Substitutions in a helical minibinder at the surface of serine acetyltransferase

The binder covers a patch of serine acetyltransferase, from Bacillales, that is built mostly from loops, with the end of one helix at its edge. The patch offers proline and aromatic side chains, glycines that leave the backbone exposed, and charged groups of both signs. The enzyme catalyses the first step in making cysteine from serine. The structures and the changes in binding described here are all computed; none has been measured.

Target sequence: MKDIIKIFIPFIGRCEKIRFLVGVQSTAAEKKLYILMKIINALIYKKFNCDISPYASIGKNITFPHPIGIVIGEGVHIGNNVTIYQNVTIGRVKEEIPVYPFIEDNVTVYSNSIIIGGCVVKRGCTIGAHSLVASDTREDSAWVGIPARCVKDYKRKNIEYE

Starting binder sequence: DFLEKLEARFEEALKKMEDADVNDEDDLRRAKDDGYRSLIALGREVANNPDLTSEVRARALEKLKKFFKRMREIIREKRAKLR

In silico complex, binder last:
């Protein structure tokens, strides 16, 4: 399987290539294959201009529609079926404050948004373009702005959420 | 001592993950998610606690870095057992 995938890498689109490489670097880190990990990390950086830590916890089926300018820090946790657009930064506020975002399942983060600190982006959320998220969201809702605020609830508007 | 109590809370979070009954990838994922949430929540309490000196806060956050590393190792060990 691994050798077969390598043969088809030139024919796979950019989004699928980066998803595959991100998976390989994470597996290499987990198996302590540090030389392979570093090679793949450098390849992601060189070919896509993305800085995605091999130590970030990234779930299944991550999608990068425009894989450029993405930064994901080492302590970040990302669930399944998350979509991350270009120029998105997910990480800590400062190096000495190792508290990182938790991105739940089925979240979409639109371009040029920043998600920082120990916040939880709840499942089913949409983070609109050019947004700063630094606090917890509510599930199944849209968040926009600097700082981000809820602008739409996908479920029901007349139900109070806590 | 605040640092001792905090370390005990970090250890408790890791122990819950270590003790989790993991029989498949879904169990492992739930244990992983719970562990990350716990450490992030504790880190947030430390980062935002106004009663801490900057020195105590920095020491607590440095310990947090080590706990994230330990959490990754626990996850690796549990995944290996699934095989």
């Amino acid at each position: 399987m691994k050798d077969i995938i390598k043969i088809f890498i030139p024919f796979i689109g950019r989004c699928e290539k980066i998803r595959f490489l991100v998976g390989v670097q994470s597996t290499a880190a987990e198996k302590k294959l540090y030389i392979l990990m570093k090679i793949i990390n450098a390849l992601i950086y060189k070919k896509f201009n993305c800085d995605i830590s091999p130590y970030a916890s990234i779930g299944k089926n991550i999608t990068f529609p425009h894989p450029i300018g993405i930064v994901i820090g080492e302590g970040v946790h990302i669930g399944n079926n998350v979509t991350i657009y270009q120029n998105v930064t997910i990480g800590r506020v400062k190096e000495e404050i190792p508290v990182y975002p938790f991105i739940e399942d089925n979240v979409t983060v639109y371009s040029n948004s920043i998600i920082i600190g120990g916040c939880v982006v709840k499942r089913g959320c949409t983070i609109g373009a050019h947004s700063l998220v630094a606090s917890d969201t509510r599930e199944d809702s849209a968040w926009v702005g600097i700082p981000a605020r809820c602008v739409k609830d996908y479920k029901r508007k007349n139900i109070e959420y806590e | 001592d605040f640092l001792e109590k905090l370390e005990a809370r970090f250890e408790e979070a890791l122990k819950k993950m270590e003790d989790a009954d993991v029989n498949d990838e879904d169990d492992l994922r739930r244990a992983k998610d719970d562990g990350y949430r716990s450490l992030i929540a504790l880190g947030r309490e430390v980062a935002n606690n106004p009663d801490l000196t900057s020195e105590v806060r920095a020491r607590a956050l440095e310990k947090l870095k080590k706990f994230f590393k330990r959490m990754r190792e626990i996850i690796r060990e549990k995944r290996a057992k699934l095989r």

In the starting model, the second and third helices of the binder make the contacts. On the second helix, Tyr36 lies against the target's Ser57, His77 and Phe102, Ile40 covers Phe102 and Gly118, and Arg44 reaches Gly118 and Asp136. On the third, Leu61, Leu64 and Lys65 sit over the target's Pro98, while Glu73 and Arg79 pair with Lys32 and Glu30 at the helix end. Each mutant below is compared with the parent, meaning the best design up to that point.

With I40W, the predicted hold of the binder on the target loosens greatly. Ile40, in the middle of the second helix, rests against the target's Phe102 and Gly118 in the parent. The model gives no reliable placement for Trp40, so its new contacts cannot be described. The indole may simply be too large for the space beside Gly118. The parent keeps Ile40.

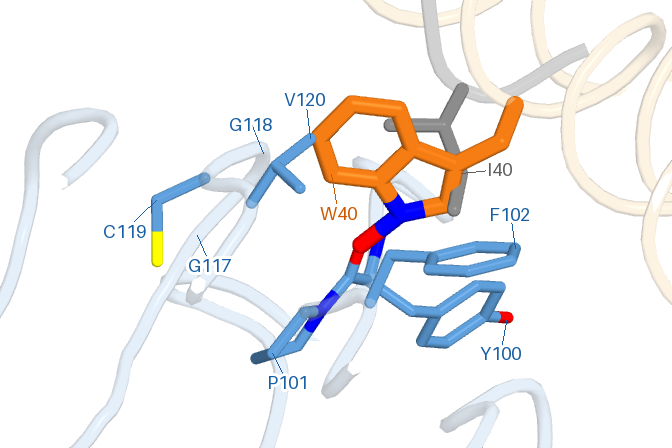
Close-up of I40W, with the old side chain in gray, the new one in orange and target residues including Tyr100, Phe102 and Gly118 in blue. Only one of the repeated predictions is pictured each time, with dashes for its possible hydrogen bonds; some don't hold up in repeat predictions, and the text doesn't count them.

The R44S mutant is predicted to be the better binder, by a plain margin. Arg44 hydrogen-bonds to the backbone of the target's Gly118, lies against that residue and forms a salt bridge with Asp136. Ser44 gives all of this up and only grazes Val99 and Gly118. The contacts therefore do not explain the gain; on their own they would suggest a loss. R44S is carried forward.

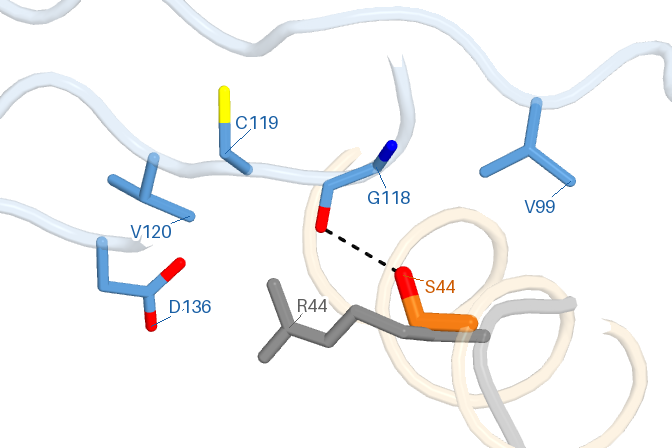
Close-up of R44S, with the target's Val99, Gly118 and Asp136 among the residues drawn.

Introducing L61Y and A80I together gives a predicted improvement in binding. Residue 61, on the third helix, touches the target's Ile97 and Pro98 both as leucine and as tyrosine. Residue 80, farther along the same helix, has no lasting contact with the target before or after. Elsewhere, Lys32 loses its hydrogen bond to the target's Ser57. An aromatic ring generally sits well against proline, which may favor Tyr61, but the two substitutions are not separated and neither can be credited alone. Both enter the parent.

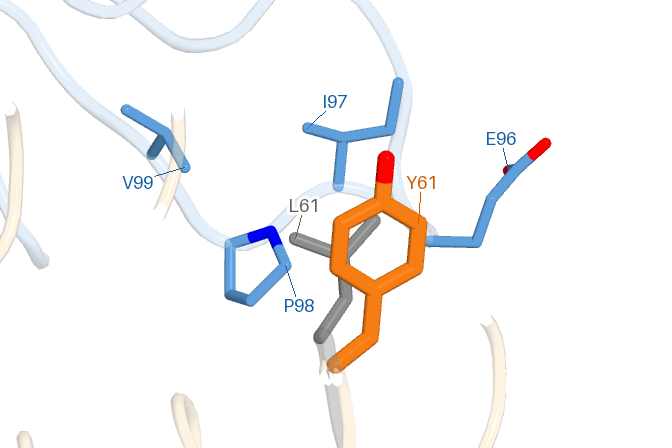
Close-up of L61Y, with the target's Ile97, Pro98 and Val99 among the residues drawn.

The complex between the target and the K32R variant is predicted to bind less tightly than the parent. Lys32, on the second helix, rests against the target's His77, and Arg32 does the same. Charge and listed contact are both preserved, so the contacts leave the decline unexplained. Lys32 stays.

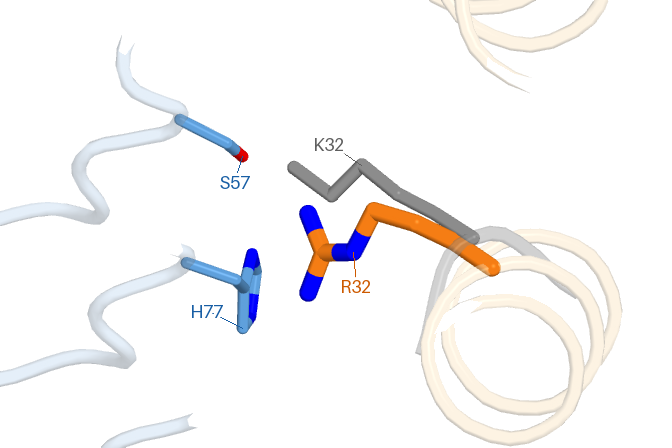
Close-up of K32R, with the target's Ser57 and His77 drawn.

With Y36E and G43K, the binder is expected to bind much less tightly. Tyr36 lies against the target's Ser57, His77 and Phe102, whereas Gly43 has only a slight contact with Val99. Neither new side chain is placed reliably. Replacing an aromatic ring with a charged carboxylate plausibly costs packing against His77 and Phe102, although the share due to G43K is unknown. Neither substitution is kept.

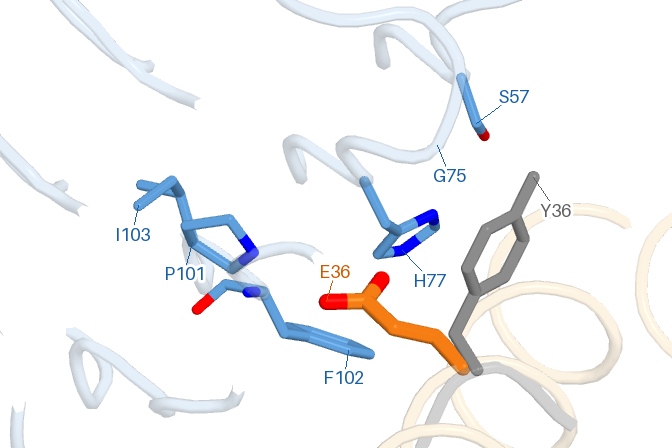
Close-up of Y36E, the variant laid onto the earlier design's pose, with the target's Ser57, His77 and Phe102 among the residues drawn.

With I40H, the predicted hold of the binder on the target tightens. Ile40 touches the target's Phe102 and Gly118. His40 keeps both contacts, extends to Cys119 and Val120, and hydrogen-bonds to the backbone of Tyr100. The neighborhood shifts as well: Lys32 gains a salt bridge with the target's Glu30 but leaves His77, while Arg29 loses its salt bridge with Asp105 and moves beside Lys60, a like charge. A polar ring that can both pack and hydrogen-bond probably suits this spot better than a purely greasy side chain. I40H joins the parent.

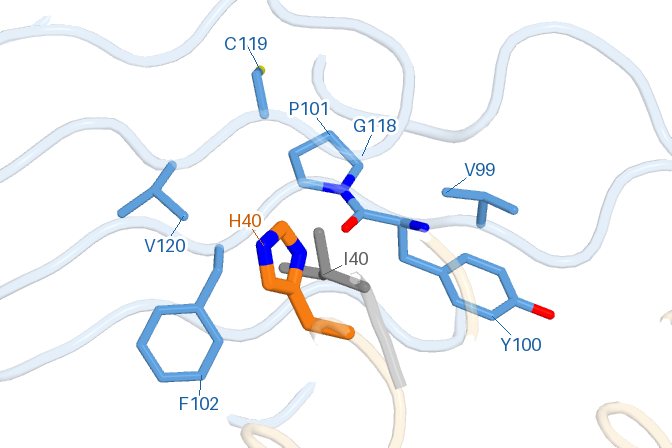
Close-up of I40H, with the target's Tyr100, Phe102, Gly118 and Val120 among the residues drawn.

The Y36F mutant is predicted to be a worse binder. In the current parent, Tyr36 hydrogen-bonds to the backbone of the target's Tyr55 and lies against Ser57, Gly75 and His77. Phe36 retains the three packing contacts but has no hydroxyl, so the hydrogen bond disappears, and that loss is the likeliest reason for the decline. Arg76 also loses a hydrogen bond to the target's Tyr34. Tyr36 is retained.

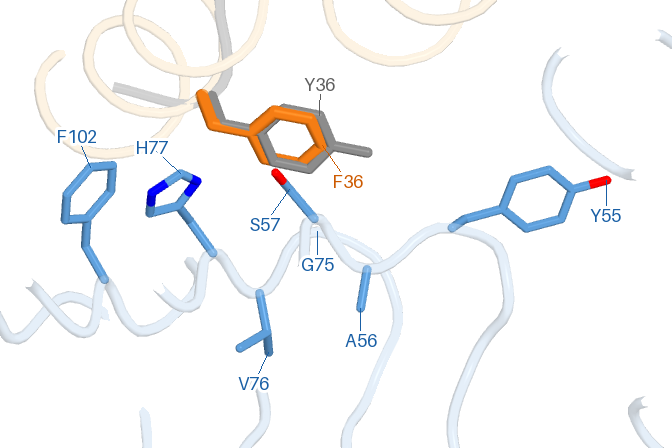
Close-up of Y36F, with the target's Tyr55, Ser57, Gly75 and His77 among the residues drawn.

Introducing K32L and R37K together gives a large predicted decline in binding. Lys32 forms a salt bridge with the target's Glu30 and rests against Ser57; Leu32 makes only slight contact with Ser57 and His77. At position 37, arginine and lysine both lie against the target's Phe102. His40 also loses its hydrogen bond to the backbone of Tyr100. An uncharged leucine cannot pair with Glu30, which may account for part of the loss, but the pair is not resolved into separate effects. The parent is unchanged.

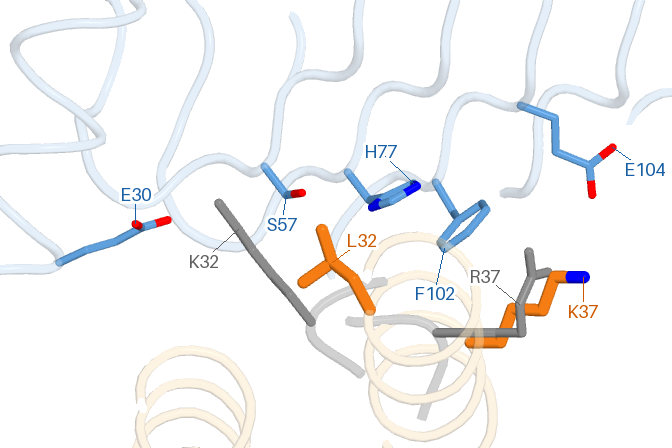
Close-up of K32L and R37K, with the target's Glu30, Ser57, His77 and Phe102 among the residues drawn.

The complex between the target and the F68Q variant is predicted to bind far less tightly than the parent. Phe68, on the third helix, lies against the target's Glu74 and Gly75. Gln68 has only faint contact with Gly75 and Tyr100. The disturbance spreads: Tyr36 loses its hydrogen bond to the backbone of Tyr55 and its contact with Gly75, and Leu39 comes away from Tyr100. Glutamine is polar and lacks the broad ring, so it probably fills this place poorly. Phe68 stays.

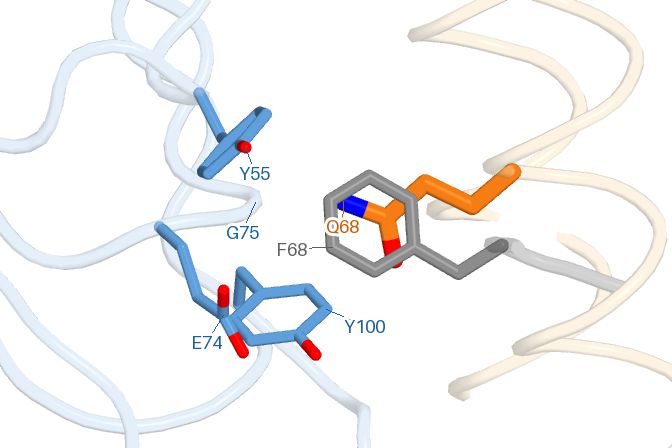
Close-up of F68Q, with the target's Tyr55, Glu74, Gly75 and Tyr100 drawn.

With L64A and I80Y, the binder is expected to bind less tightly. Leu64 sits against the target's Pro98, and Ala64 still touches it. Ile80, which in this parent rests against the target's Lys32, gives way to a tyrosine with no lasting contact. The smaller alanine offers less surface to Pro98, a possible cause, but the contribution of I80Y cannot be separated from it. Leu64 and Ile80 remain.

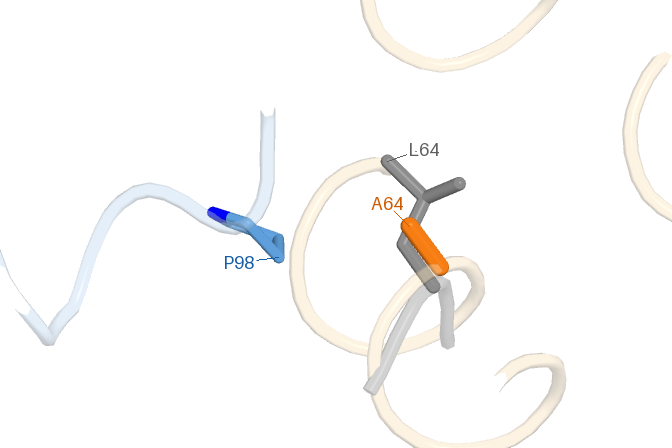
Close-up of L64A, with the target's Pro98 drawn.

With R29W, the predicted hold of the binder on the target is essentially unchanged. Arg29, near the start of the second helix, lies beside the target's Lys60 despite their like charges. Trp29 moves to Ile58, Gly59, His77 and Gly79. Meanwhile Asp26 gains a salt bridge with Lys60, and the binder's Lys32 and Ile80 lose contacts with the target's Ser57 and Lys32. These gains and losses may roughly cancel. Arg29 is kept.

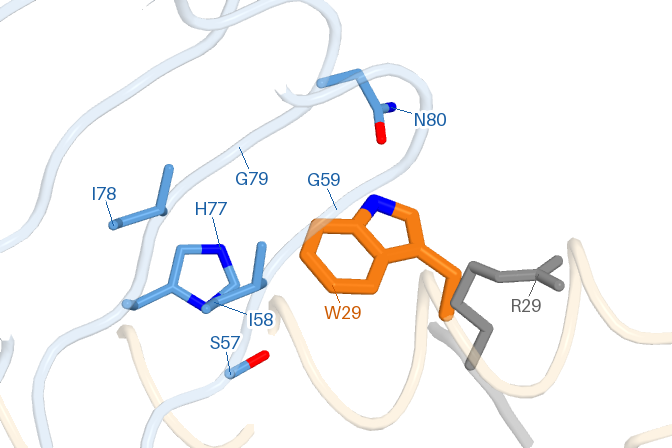
Close-up of R29W, with the target's Ile58, Gly59, His77 and Gly79 among the residues drawn.

The R76K mutant is probably neutral. Arg76, on the third helix, lies against the target's Glu30 and Lys32 and hydrogen-bonds to Tyr34. Lys76 preserves all of these contacts and adds packing against Tyr34. The positive charge is also preserved, consistent with the lack of change. The parent keeps Arg76.

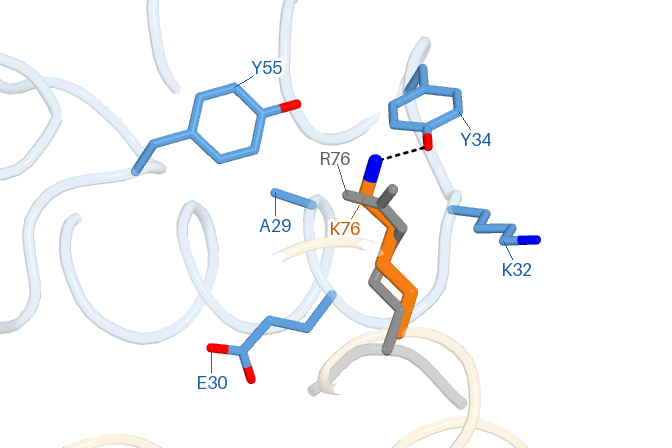
Close-up of R76K, with the target's Glu30, Lys32 and Tyr34 among the residues drawn.

Introducing R76S gives a predicted improvement in binding. The hydrogen bond from Arg76 to the target's Tyr34 is lost, but Ser76 hydrogen-bonds to the backbone of Glu30 and still touches Lys32. Tyr61 also gains contact with Val99. Serine removes a positive charge from beside the target's Lys32, which may be the benefit that R76K could not provide. R76S is carried forward.

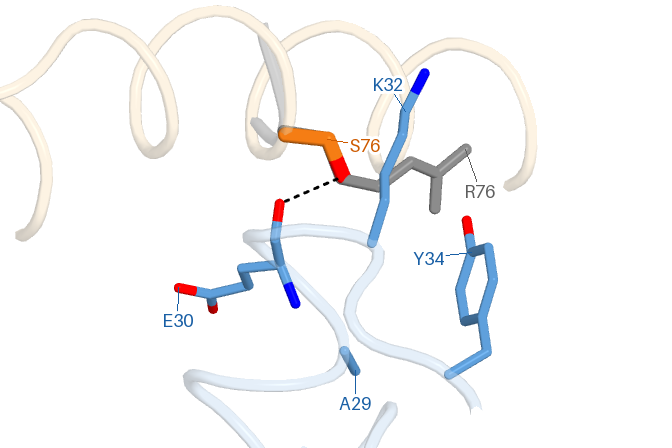
Close-up of R76S, with the target's Ala29, Glu30, Lys32 and Tyr34 drawn.

The complex between the target and the K32P variant is predicted to bind less tightly than the parent. Lys32 pairs with the target's Glu30 and also lies against Ser57. Pro32 has no lasting contact with the target. Proline has no charge to offer Glu30, a likely part of the loss. Lys32 stays.

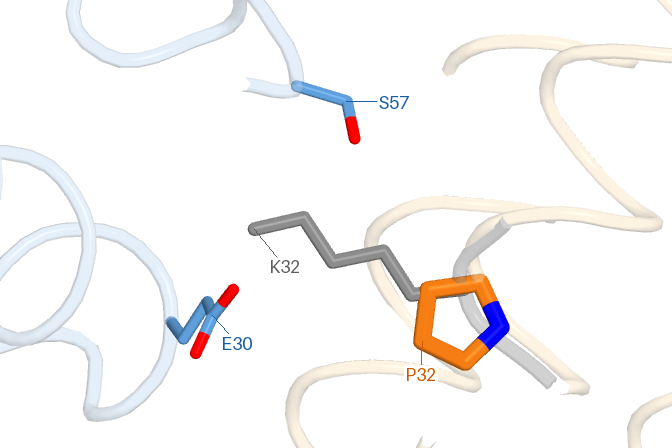
Close-up of K32P, with the target's Glu30 and Ser57 drawn.

With S44R, the binder is expected to bind about as tightly as the parent. Ser44 now hydrogen-bonds to the backbone of the target's Gly118. Arg44 does the same, lies against Gly118 and regains the salt bridge with Asp136. In exchange, Tyr36 loses its hydrogen bond to the backbone of Tyr55 and its contact with Gly75, and Lys32 leaves Ser57. The new salt bridge is perhaps offset by these losses. Ser44 is retained.

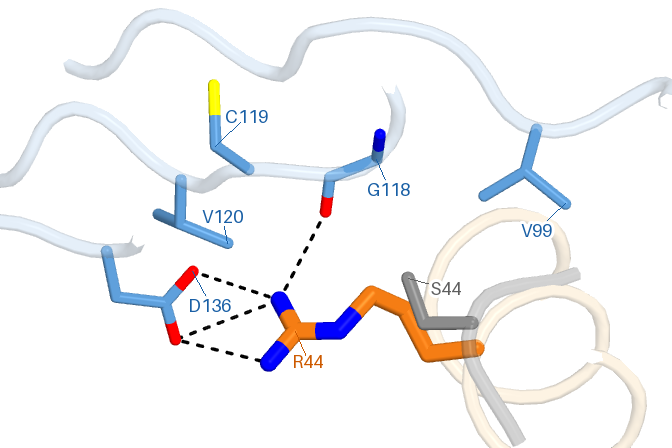
Close-up of S44R, with the target's Val99, Gly118 and Asp136 among the residues drawn.

With A47L, the predicted hold of the binder on the target is again about the same. Ala47, toward the end of the second helix, touches the target's Val99, and so does Leu47. Tyr61 loses its own contact with Val99, which may offset whatever the larger side chain adds. Ala47 remains.

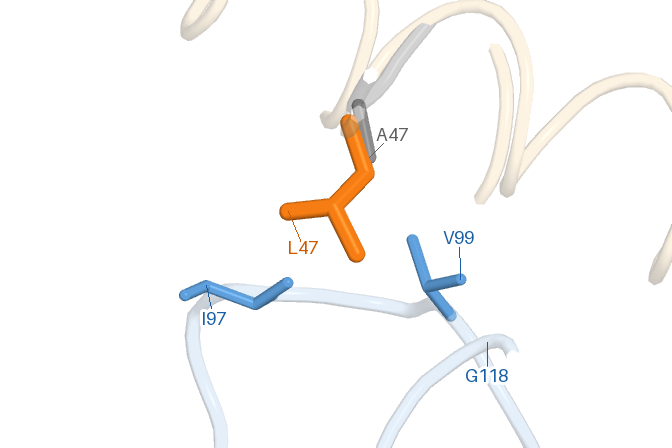
Close-up of A47L, with the target's Ile97, Val99 and Gly118 drawn.

The best design is therefore the R76S mutant, which combines I40H, R44S, L61Y, R76S and A80I. It is predicted to bind far better than the starting binder.

Final binder sequence: DFLEKLEARFEEALKKMEDADVNDEDDLRRAKDDGYRSLHALGSEVANNPDLTSEVRARAYEKLKKFFKRMREIISEKRIKLR

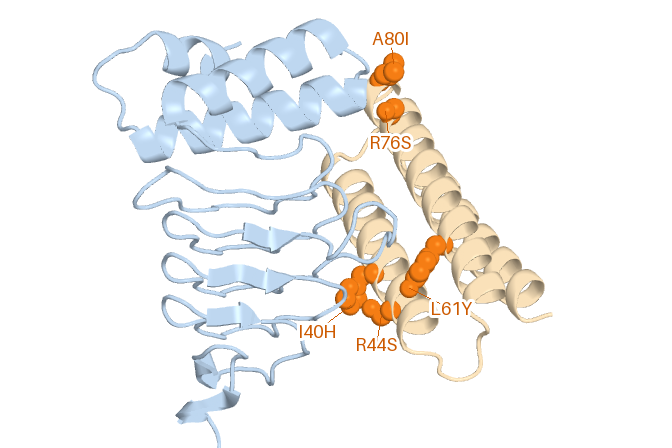
The whole final complex, with the target in pale blue, the binder in pale orange and the side chains that differ from the start shown as orange spheres.

Taken together, the predictions favor a binder that meets this loop surface with aromatic and hydrogen-bonding side chains at the center of the second helix. Position 36 calls for tyrosine: phenylalanine keeps the packing but loses the hydrogen bond to the backbone of Tyr55, and glutamate fares badly, though it was tested only alongside G43K. Position 40 favors histidine, which reaches the backbone of Tyr100, over isoleucine, and tryptophan is best avoided. Position 32 favors lysine, which can pair with the target's Glu30. Arginine and proline are both predicted to be worse there, as is leucine when combined with R37K.

On the third helix, position 68 needs a large aromatic side chain against Glu74 and Gly75, not a polar glutamine. Tyrosine at 61 and leucine at 64 suit the surface around Pro98, but the evidence for each comes from paired substitutions. Position 76, close to the target's Lys32, favors a small polar serine over arginine, while lysine there offers no advantage over arginine. Positions 29 and 47 tolerate the changes tried. At position 44, serine is favored in the starting background, yet arginine does equally well later, so an added salt bridge to Asp136 is no assurance of tighter predicted binding.